A two-helix minibinder against a Streptomycetaceae anti-sigma factor antagonist

The starting design is a 63-residue minibinder, two helices joined by a loop, that lies against an anti-sigma factor antagonist from Streptomycetaceae. All structures and outcomes here are computed, and none has been confirmed by experiment.

Target sequence: MNSVLHLGLVDTRGQTAALAVAGELDLFTAADLGRGVEEVLNEYSTVILDLAGVTFCDSSGLNALLHLRRHAQDTGGQLALAAPPAQMLRLLTLTGMDSVFALYGSLAEAWAAHPTPGAPPTA

Starting binder: SEERERIERRQARIFDEVLPRYLELREENGGEVDEELIDVFMSDLDELMDRIKEIYEEEEAEQ

Computed backbone of the complex, before any changes:
């Protein structure tokens, strides 16, 4: 097999789910990434992608994430990206997409920023 | 591996063909990334990714 992608549900808190992404985000895994995350977006109002396990991401992987962002917009949900590795962060910065995504340095920061819908406000 | 290198060459092609045009358009947009620019970027990437997939499928069919 050329590229490998693994998606794993890490945790859920109300209508927010954290999904671990591991492996490569490229031309050959883009469809699997899209399908897998869309399924979670259809069940949870907010999906946090924990990207710490991503070993490679190119413009094909970025495009898949942009389509997922659009899917979240279409369904009234939210997509957040947590802990992108340096190679991926460089791509996001180069394209300016670091300002387009809800982007966090860690999963914990993403959780803190995205309370579940209907939950009391934190402050 | 040889598959990794082949993928990386195709991915470099995407950067070479789409990214420079996108960056020029963003610069013309004052450095801002709005939804219209995102749509252009996604459309260009979709088209190029489809073209590369067709090439890959043709190569597999010839084997």
């Amino acid at each position: 097999m050329n590229s490998v992608l693994h998606l794993g549900l890490v945790d859920t808190r109300g209508q927010t789910a954290a999904l671990a992404v591991a492996g490569e985000l490229d031309l050959f895994t883009a469809a699997d990434l899209g399908r897998g995350v869309e399924e979670v977006l259809n069940e949870y109002s907010t999906v946090i992608l924990d990207l710490a396990g991503v070993t490679f991401c190119d413009s094909s992987g970025l495009n898949a994430l942009l389509h997922l962002r659009r899917h979240a917009q279409d369904t009234g949900g939210q997509l957040a990206l947590a802990a992108p590795p340096a190679q991926m962060l460089r791509l996001l910065t180069l394209t300016g997409m670091d300002s387009v995504f809800a982007l966090y340095g860690s999963l914990a920061e993403a959780w803190a920023a995205h309370p579940t819908p209907g939950a009391p406000p934190t402050a | 591996s040889e598959e990794r290198e082949r993928i990386e060459r195709r991915q470099a092609r995407i950067f070479d063909e789409v990214l420079p045009r996108y960056l020029e358009l963003r610069e013309e947009n004052g450095g801002e990334v709005d939804e219209e620019l995102i749509d252009v970027f996604m459309s260009d990437l979709d088209e190029l990714m489809d073209r590369i997939k067709e090439i890959y499928e043709e190569e597999e069919a010839e084997q």

Along the binder's first helix, R4 forms a salt bridge with target E24, I7 rests on target F28, and Q11 hydrogen-bonds to target D58. Binder F15, L19, Y22, V33, I38 and F41 cover a largely hydrophobic target surface that includes L62, L66, L91, L94, T95, M97 and V100. On the second helix, E35 and D39 pair with target R69 and R70, while M42, L45, D46 and M49 follow the target helix from S60 to H67. Binder I52, K53 and Y56 finish the interface at target L27 and F28.

Each variant is made from, and compared with, the best design so far, called the reference. Mutations always refer to the binder.

Variant 1 puts E3I, Q11L, M42Q and D44A on the binder: predicted binding is down against the reference. Leucine at 11 cannot hydrogen-bond to target D58 and leans on target L27 instead. Glutamine at 42 still meets target L66 and H67 and adds a hydrogen bond to the backbone of target N63, but an amide may be a poor neighbour for a leucine. Positions 3 and 44 make no lasting contact, so the cost probably lies at 11, 42 or both.

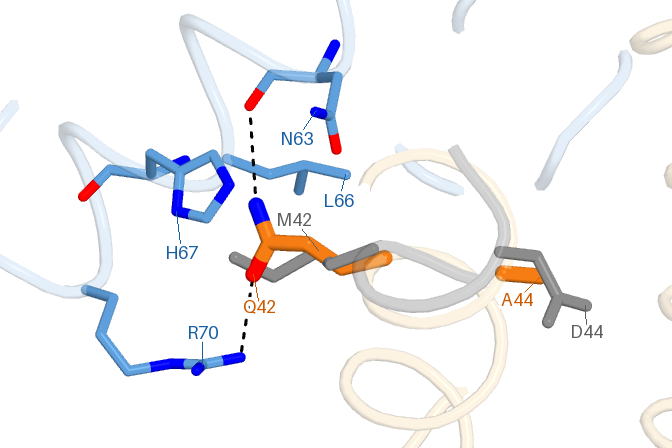
M42Q and D44A near target N63, L66, H67 and R70, with old side chains gray, new ones orange and target residues blue. In every panel, a dashed line is a polar contact in that particular model; the text goes by what most predictions agree on, which may be fewer bonds.

Judged against the reference, variant 2, with M49V and Y56D, has diminished predicted binding. Methionine at 49 spans target L27, S60 and N63, whereas the shorter valine reaches only L27. Aspartate at 56 gives up the tyrosine's packing against target F28. Binder I52 also leaves target L27, and binder Q11 loses its hydrogen bond. Thinner coverage of this end of the site is a plausible cause.

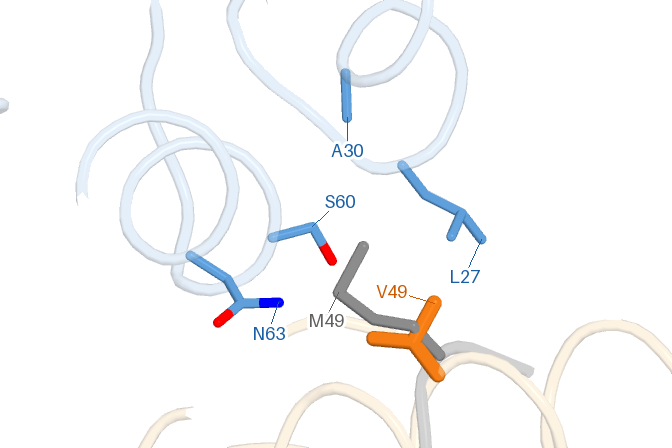
M49V beside target L27, A30, S60 and N63.

With Q11V, D39I, M49Q and I52H, variant 3 is predicted to hold the target far less firmly. No reliable placement emerges, so the new contacts are unknown. Valine cannot supply the hydrogen bond to target D58, isoleucine cannot pair with target R70, and the side chains at 49 and 52, which met target L27, turn polar. Any of these could contribute.

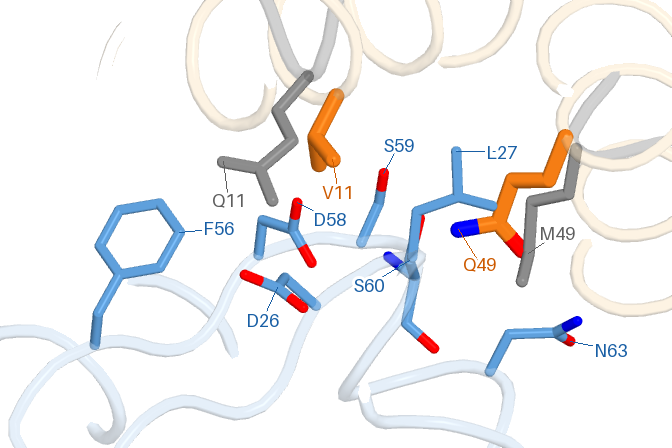
M49Q and Q11V laid onto the reference pose, near target L27, D58, S60 and N63.

The modelled grip of variant 4, with E3H, R26M, I52Y and Y56L, neither tightens nor loosens appreciably, and the reference stays. Methionine at 26 rests against target T95 where arginine hydrogen-bonded to its backbone. Tyrosine at 52 leaves target L27, but leucine at 56 covers both L27 and F28, which may compensate. Position 3 remains out of contact. The bond from binder Q11 to target D58 disappears here too, suggesting that this particular bond is dispensable.

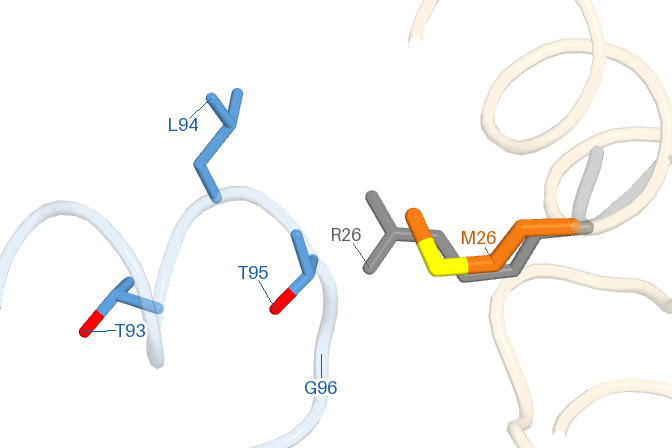
R26M beside target T93, L94, T95 and G96.

Once Q11R and E35L are made in variant 5, the binder is expected to grip far more loosely than the reference does. Its position on the target is uncertain. Leucine at 35 removes the charge that paired with target R69, and arginine may be too long for the space glutamine occupied beside target D58. The two effects cannot be separated.

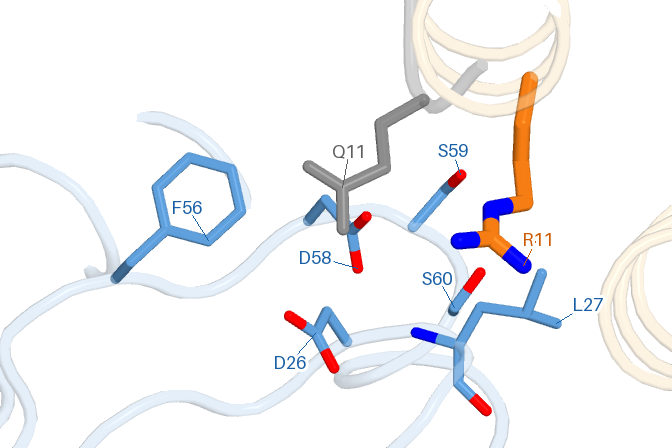
Q11R laid onto the reference pose, near target D26, L27, F56, D58, S59 and S60.

Variant 6 brings Q11R, L19H, E35Y and L45H: computed binding is sharply down, again without a trustworthy pose. As in variant 5, position 11 becomes arginine and position 35 loses its acid. In addition, polar histidine rings replace the leucines that lay against target L94 and N63. The shared changes are natural suspects, though neither is tested alone.

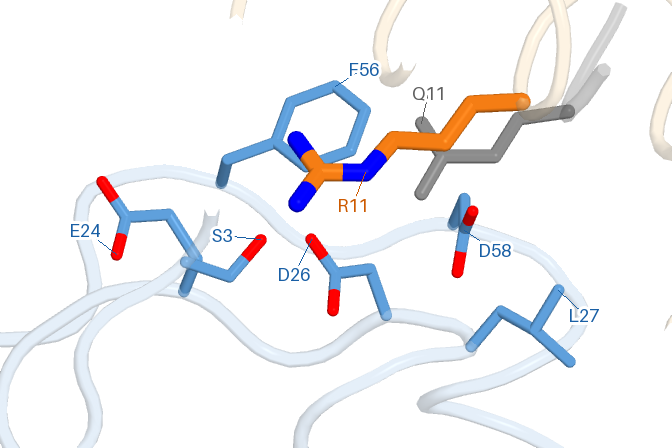
Q11R laid onto the reference pose, near target S3, E24, D26, L27, F56 and D58.

Compared with the reference, E3R, R26L, E35D and D46K in variant 7 confer greatly diminished predicted binding. Lysine at 46 loses the aspartate's hydrogen bonds to target N63 and H67. Aspartate at 35 keeps the negative charge but, being one carbon shorter, only grazes target R69 and R70, so reach seems to matter as well as charge. Leucine at 26 hardly meets target T95, and position 3 stays free. Binder I7, Q11 and V33 also lose contacts, so the disturbance extends beyond the mutated sites.

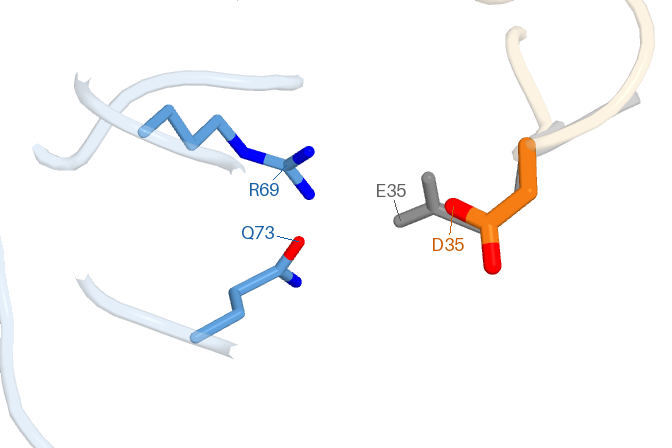
E35D beside target R69 and Q73.

With I7G and L45D, variant 8 holds the target much less firmly in the prediction, and no dependable arrangement is found. Glycine removes the side chain that rested on target F28 and tends to destabilize a helix. Aspartate at 45 puts a charge where leucine lay against target N63, probably a costly place to shed water.

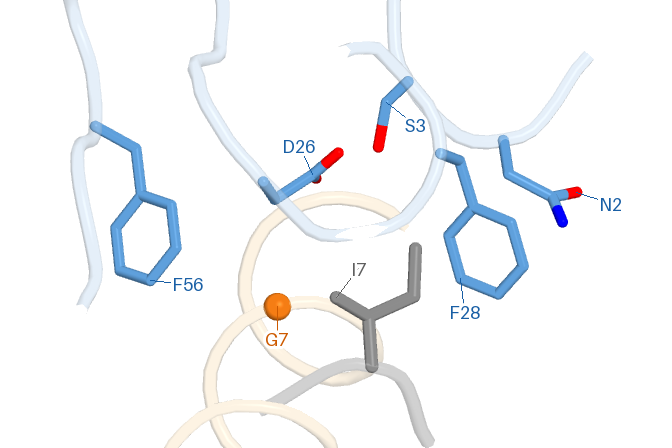
I7G laid onto the reference pose, near target N2, S3, D26, F28 and F56.

The predicted grip of variant 9, with E8K and M42I, tightens greatly. Glutamate at 8 had no stable partner, whereas lysine forms salt bridges with target E24 and D26 and lies against D26 and F28. The charge reversal plausibly turns repulsion from an acidic patch into attraction. Isoleucine at 42 keeps the contacts with target L66 and H67, using a less flexible hydrophobic side chain. Elsewhere, binder R4 gains target F28, binder Q11 bonds to target S59, and binder R26 loses its bond to target T95. The contacts point toward K8, but neither mutation is isolated. Both are carried forward in the new reference.

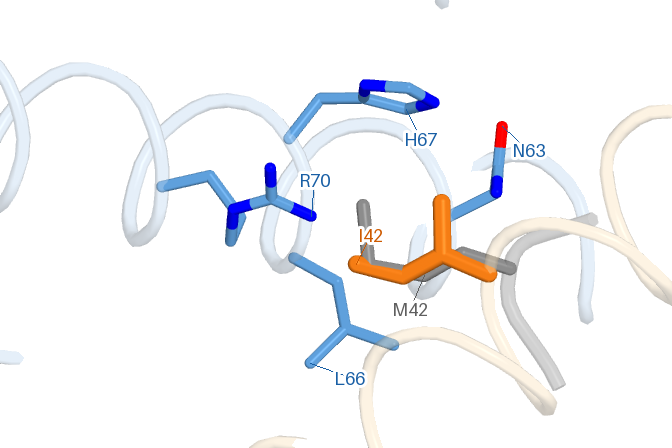
M42I beside target N63, L66, H67 and R70.

Once I38L, I42F, L45I and D46K are made, variant 10 is expected to grip far more loosely than this new reference, and it cannot be placed with confidence. D46K again removes the carboxylate that bonds to target N63 and H67. The other mutations remain hydrophobic but reshape the surface facing target V100, L66 and N63, and the larger phenylalanine may crowd the target helix.

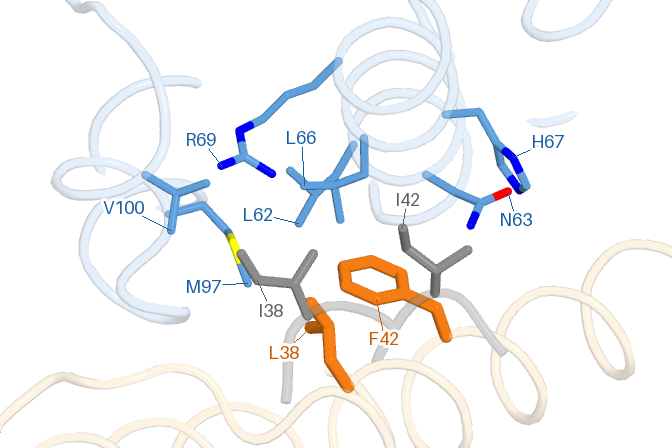
I42F and I38L laid onto the reference pose, near target L62, L66, H67, M97 and V100.

Variant 11 puts S1L and I42T on the binder: predicted binding is far below the reference. Threonine at 42, smaller and more polar than isoleucine, keeps target L66 but loses H67. At the binder's N-terminus, a backbone hydrogen bond with target M1 gives way to simple packing. Poorer filling at 42 is a reasonable guess, although such modest contact changes do not fully explain so large a drop.

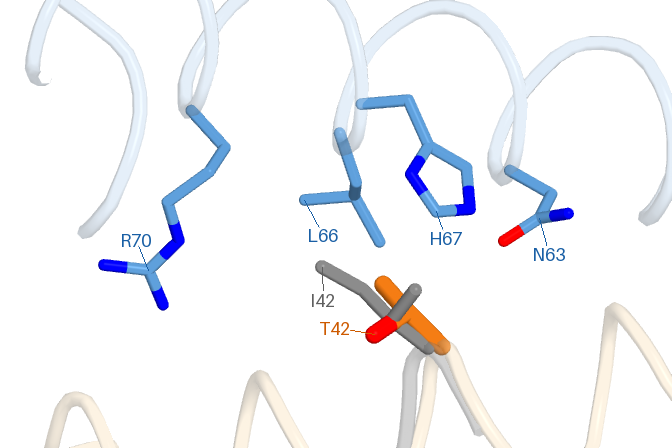
I42T beside target N63, L66, H67 and R70.

Judged against the reference, V33I, I42Q, R51E and I52M in variant 12 confer much weaker computed binding. Glutamine at 42 stays on target L66 and H67 and even hydrogen-bonds to H67. Isoleucine at 33 keeps target V100 but trades M97 for G96, methionine at 52 settles on target L27, and position 51 remains clear of the target. Meanwhile binder K8 loses its hold on target D26 and F28. That loss and the polar group at 42 may outweigh the gains.

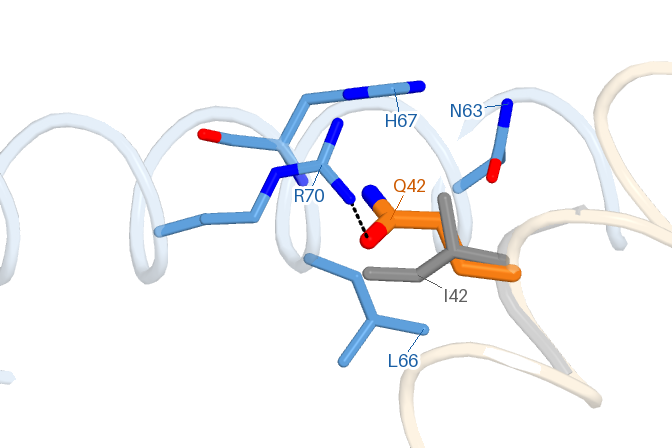
I42Q beside target N63, L66, H67 and R70.

With E28A and I42Q, variant 13 is modelled to hold the target less firmly. Binder position 28 has no persistent contact before or after, making this the clearest view of position 42, though an indirect effect of E28A remains possible. Glutamine again keeps both target neighbours and bonds to H67. The added hydrogen bond apparently does not repay the loss of a nonpolar side chain beside target L66.

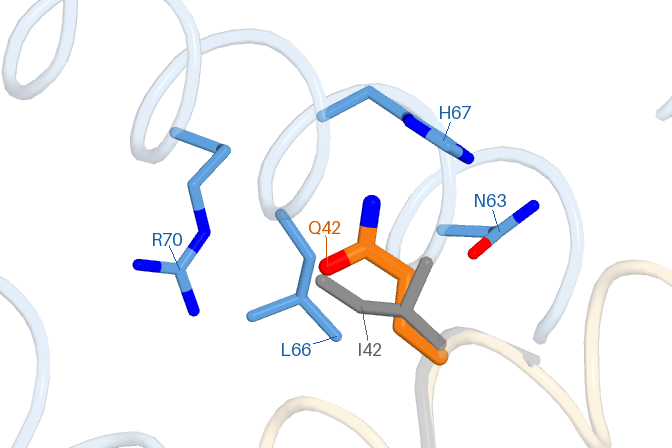
I42Q with target N63, L66, H67 and R70 around it.

The computed grip of variant 14, with F15Y, Y22N, F41L and L48R, loosens greatly. Phenylalanine at 41 spans target L62, L66, T95 and M97, and leucine retains only M97. Asparagine at 22 preserves the bond to the backbone of target T95 but loses M97. Tyrosine at 15 shifts from target S59 and L91 to L94 and a hydrogen bond with R90, while arginine at 48 finds no partner. Binder K8 and Q11 lose contacts too. Together, these changes suggest that aromatic coverage of the hydrophobic patch is hard to replace.

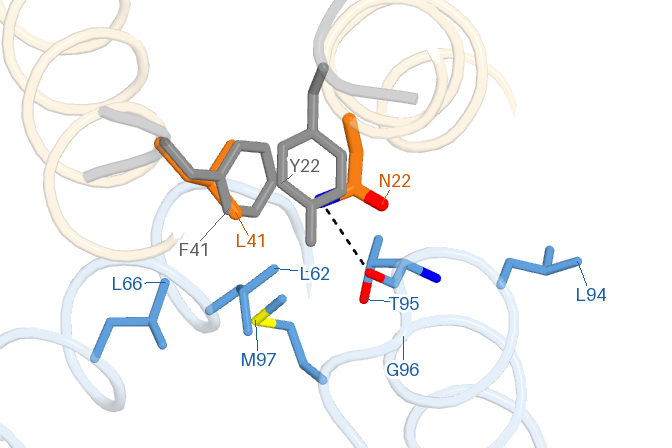
F41L and Y22N beside target L62, L66, L94, T95, G96 and M97.

Once R4H, Q11S, Y22F and D39G are made, variant 15 is predicted to grip far more loosely than the reference. Histidine at 4 keeps target F28 but loses the bond to target N2. At 11, bonds to target S59 and S60 give way to a backbone bond to S59. Phenylalanine at 22 packs as tyrosine did but lacks the hydroxyl for target T95, and glycine at 39 gives up the salt bridge with target R70. These polar losses seem to outweigh gains elsewhere, including a restored bond from binder R26 to target T95.

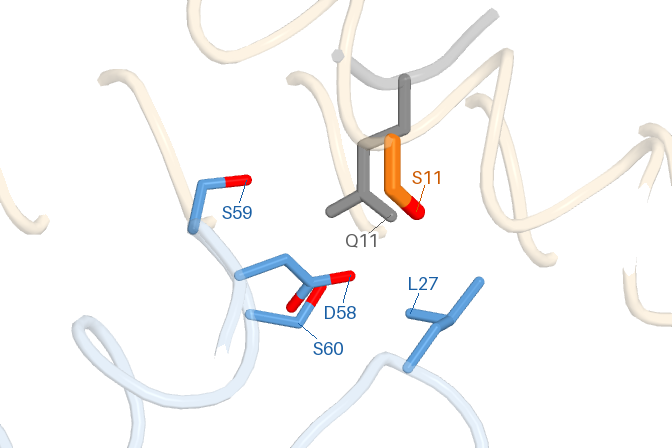
Q11S beside target L27, D58, S59 and S60.

Variant 16 brings S1M and R26M: modelled binding is down. The binder's first residue loses its backbone hydrogen bond with target M1, and binder K53 slips off target L27. Position 26 only brushes the target around T95 and G96 with either side chain. Since R26M was also part of the neutral variant 4, the N-terminal change is the likelier cause.

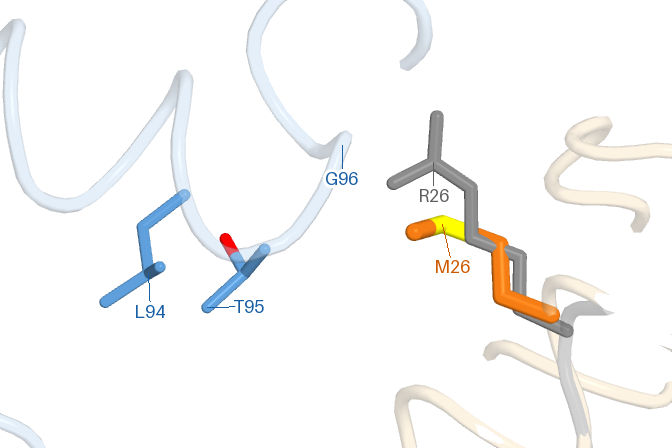
R26M beside target L94, T95 and G96.

Compared with the reference, R4Q, R21E, M49D and I52M in variant 17 confer improved predicted binding. Aspartate at 49 lies against target L27 and S60 and hydrogen-bonds to S60 and N63, whose hydroxyl and amide groups suit a carboxylate. Glutamine at 4 rests on target N2 and F28 and bonds to the backbone of target S3, while binder S1 gains a bond to target N2. Position 21 stays out of contact, and 52 still only skims target L27. The new hydrogen bonds may outweigh the lost links from binder K8 to target E24 and from binder Q11 to target S59, though no single mutation can be credited. All four are carried forward.

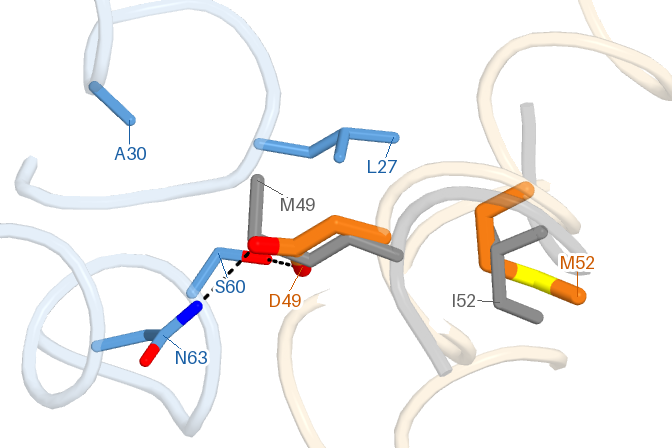
M49D and I52M beside target L27, A30, S60 and N63.

Variant 17 is the best design overall. It carries R4Q, E8K, R21E, M42I, M49D and I52M, has a confidently modelled interface, and is predicted to bind far better than the start.

Final binder: SEEQERIKRRQARIFDEVLPEYLELREENGGEVDEELIDVFISDLDELDDRMKEIYEEEEAEQ

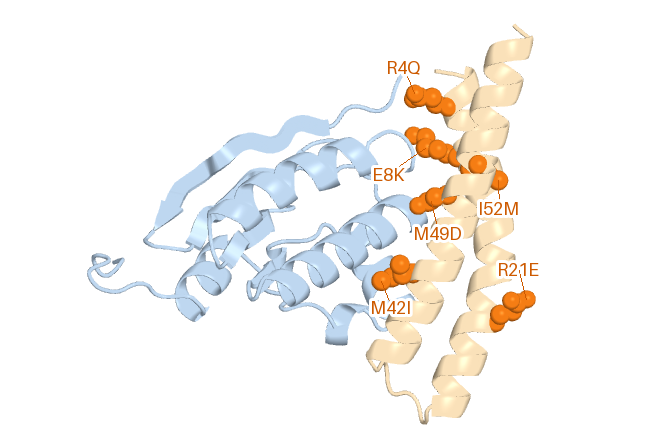
The whole final complex, with the target pale blue, the binder pale orange and side chains that differ from the start as orange spheres.

The predictions favor a hydrophobic centre, with aromatic F15, Y22 and F41 and aliphatic L19, V33 and I38 on the binder covering the target surface from L62 and L66 across to L91, L94, T95, M97 and V100. Beside it they favor medium-sized nonpolar side chains, with isoleucine at 42 against target L66 and H67 and leucine at 45 against target N63.

Around that centre they favor matched polar groups: lysine at 8 for the acidic patch at target D26, glutamate at 35 and aspartate at 39 for target R69 and R70, and aspartates at 46 and 49 for target S60, N63 and H67. Binder Q11 and S1 appear worth keeping, as does nonpolar cover for target L27 and F28.

They disfavor polar residues at 42 or 45, lysine at 46, shortening or removing the acid at 35, removing it at 39, and shrinking the central aromatics. Every variant combines mutations, so each of these preferences is an inference from grouped changes.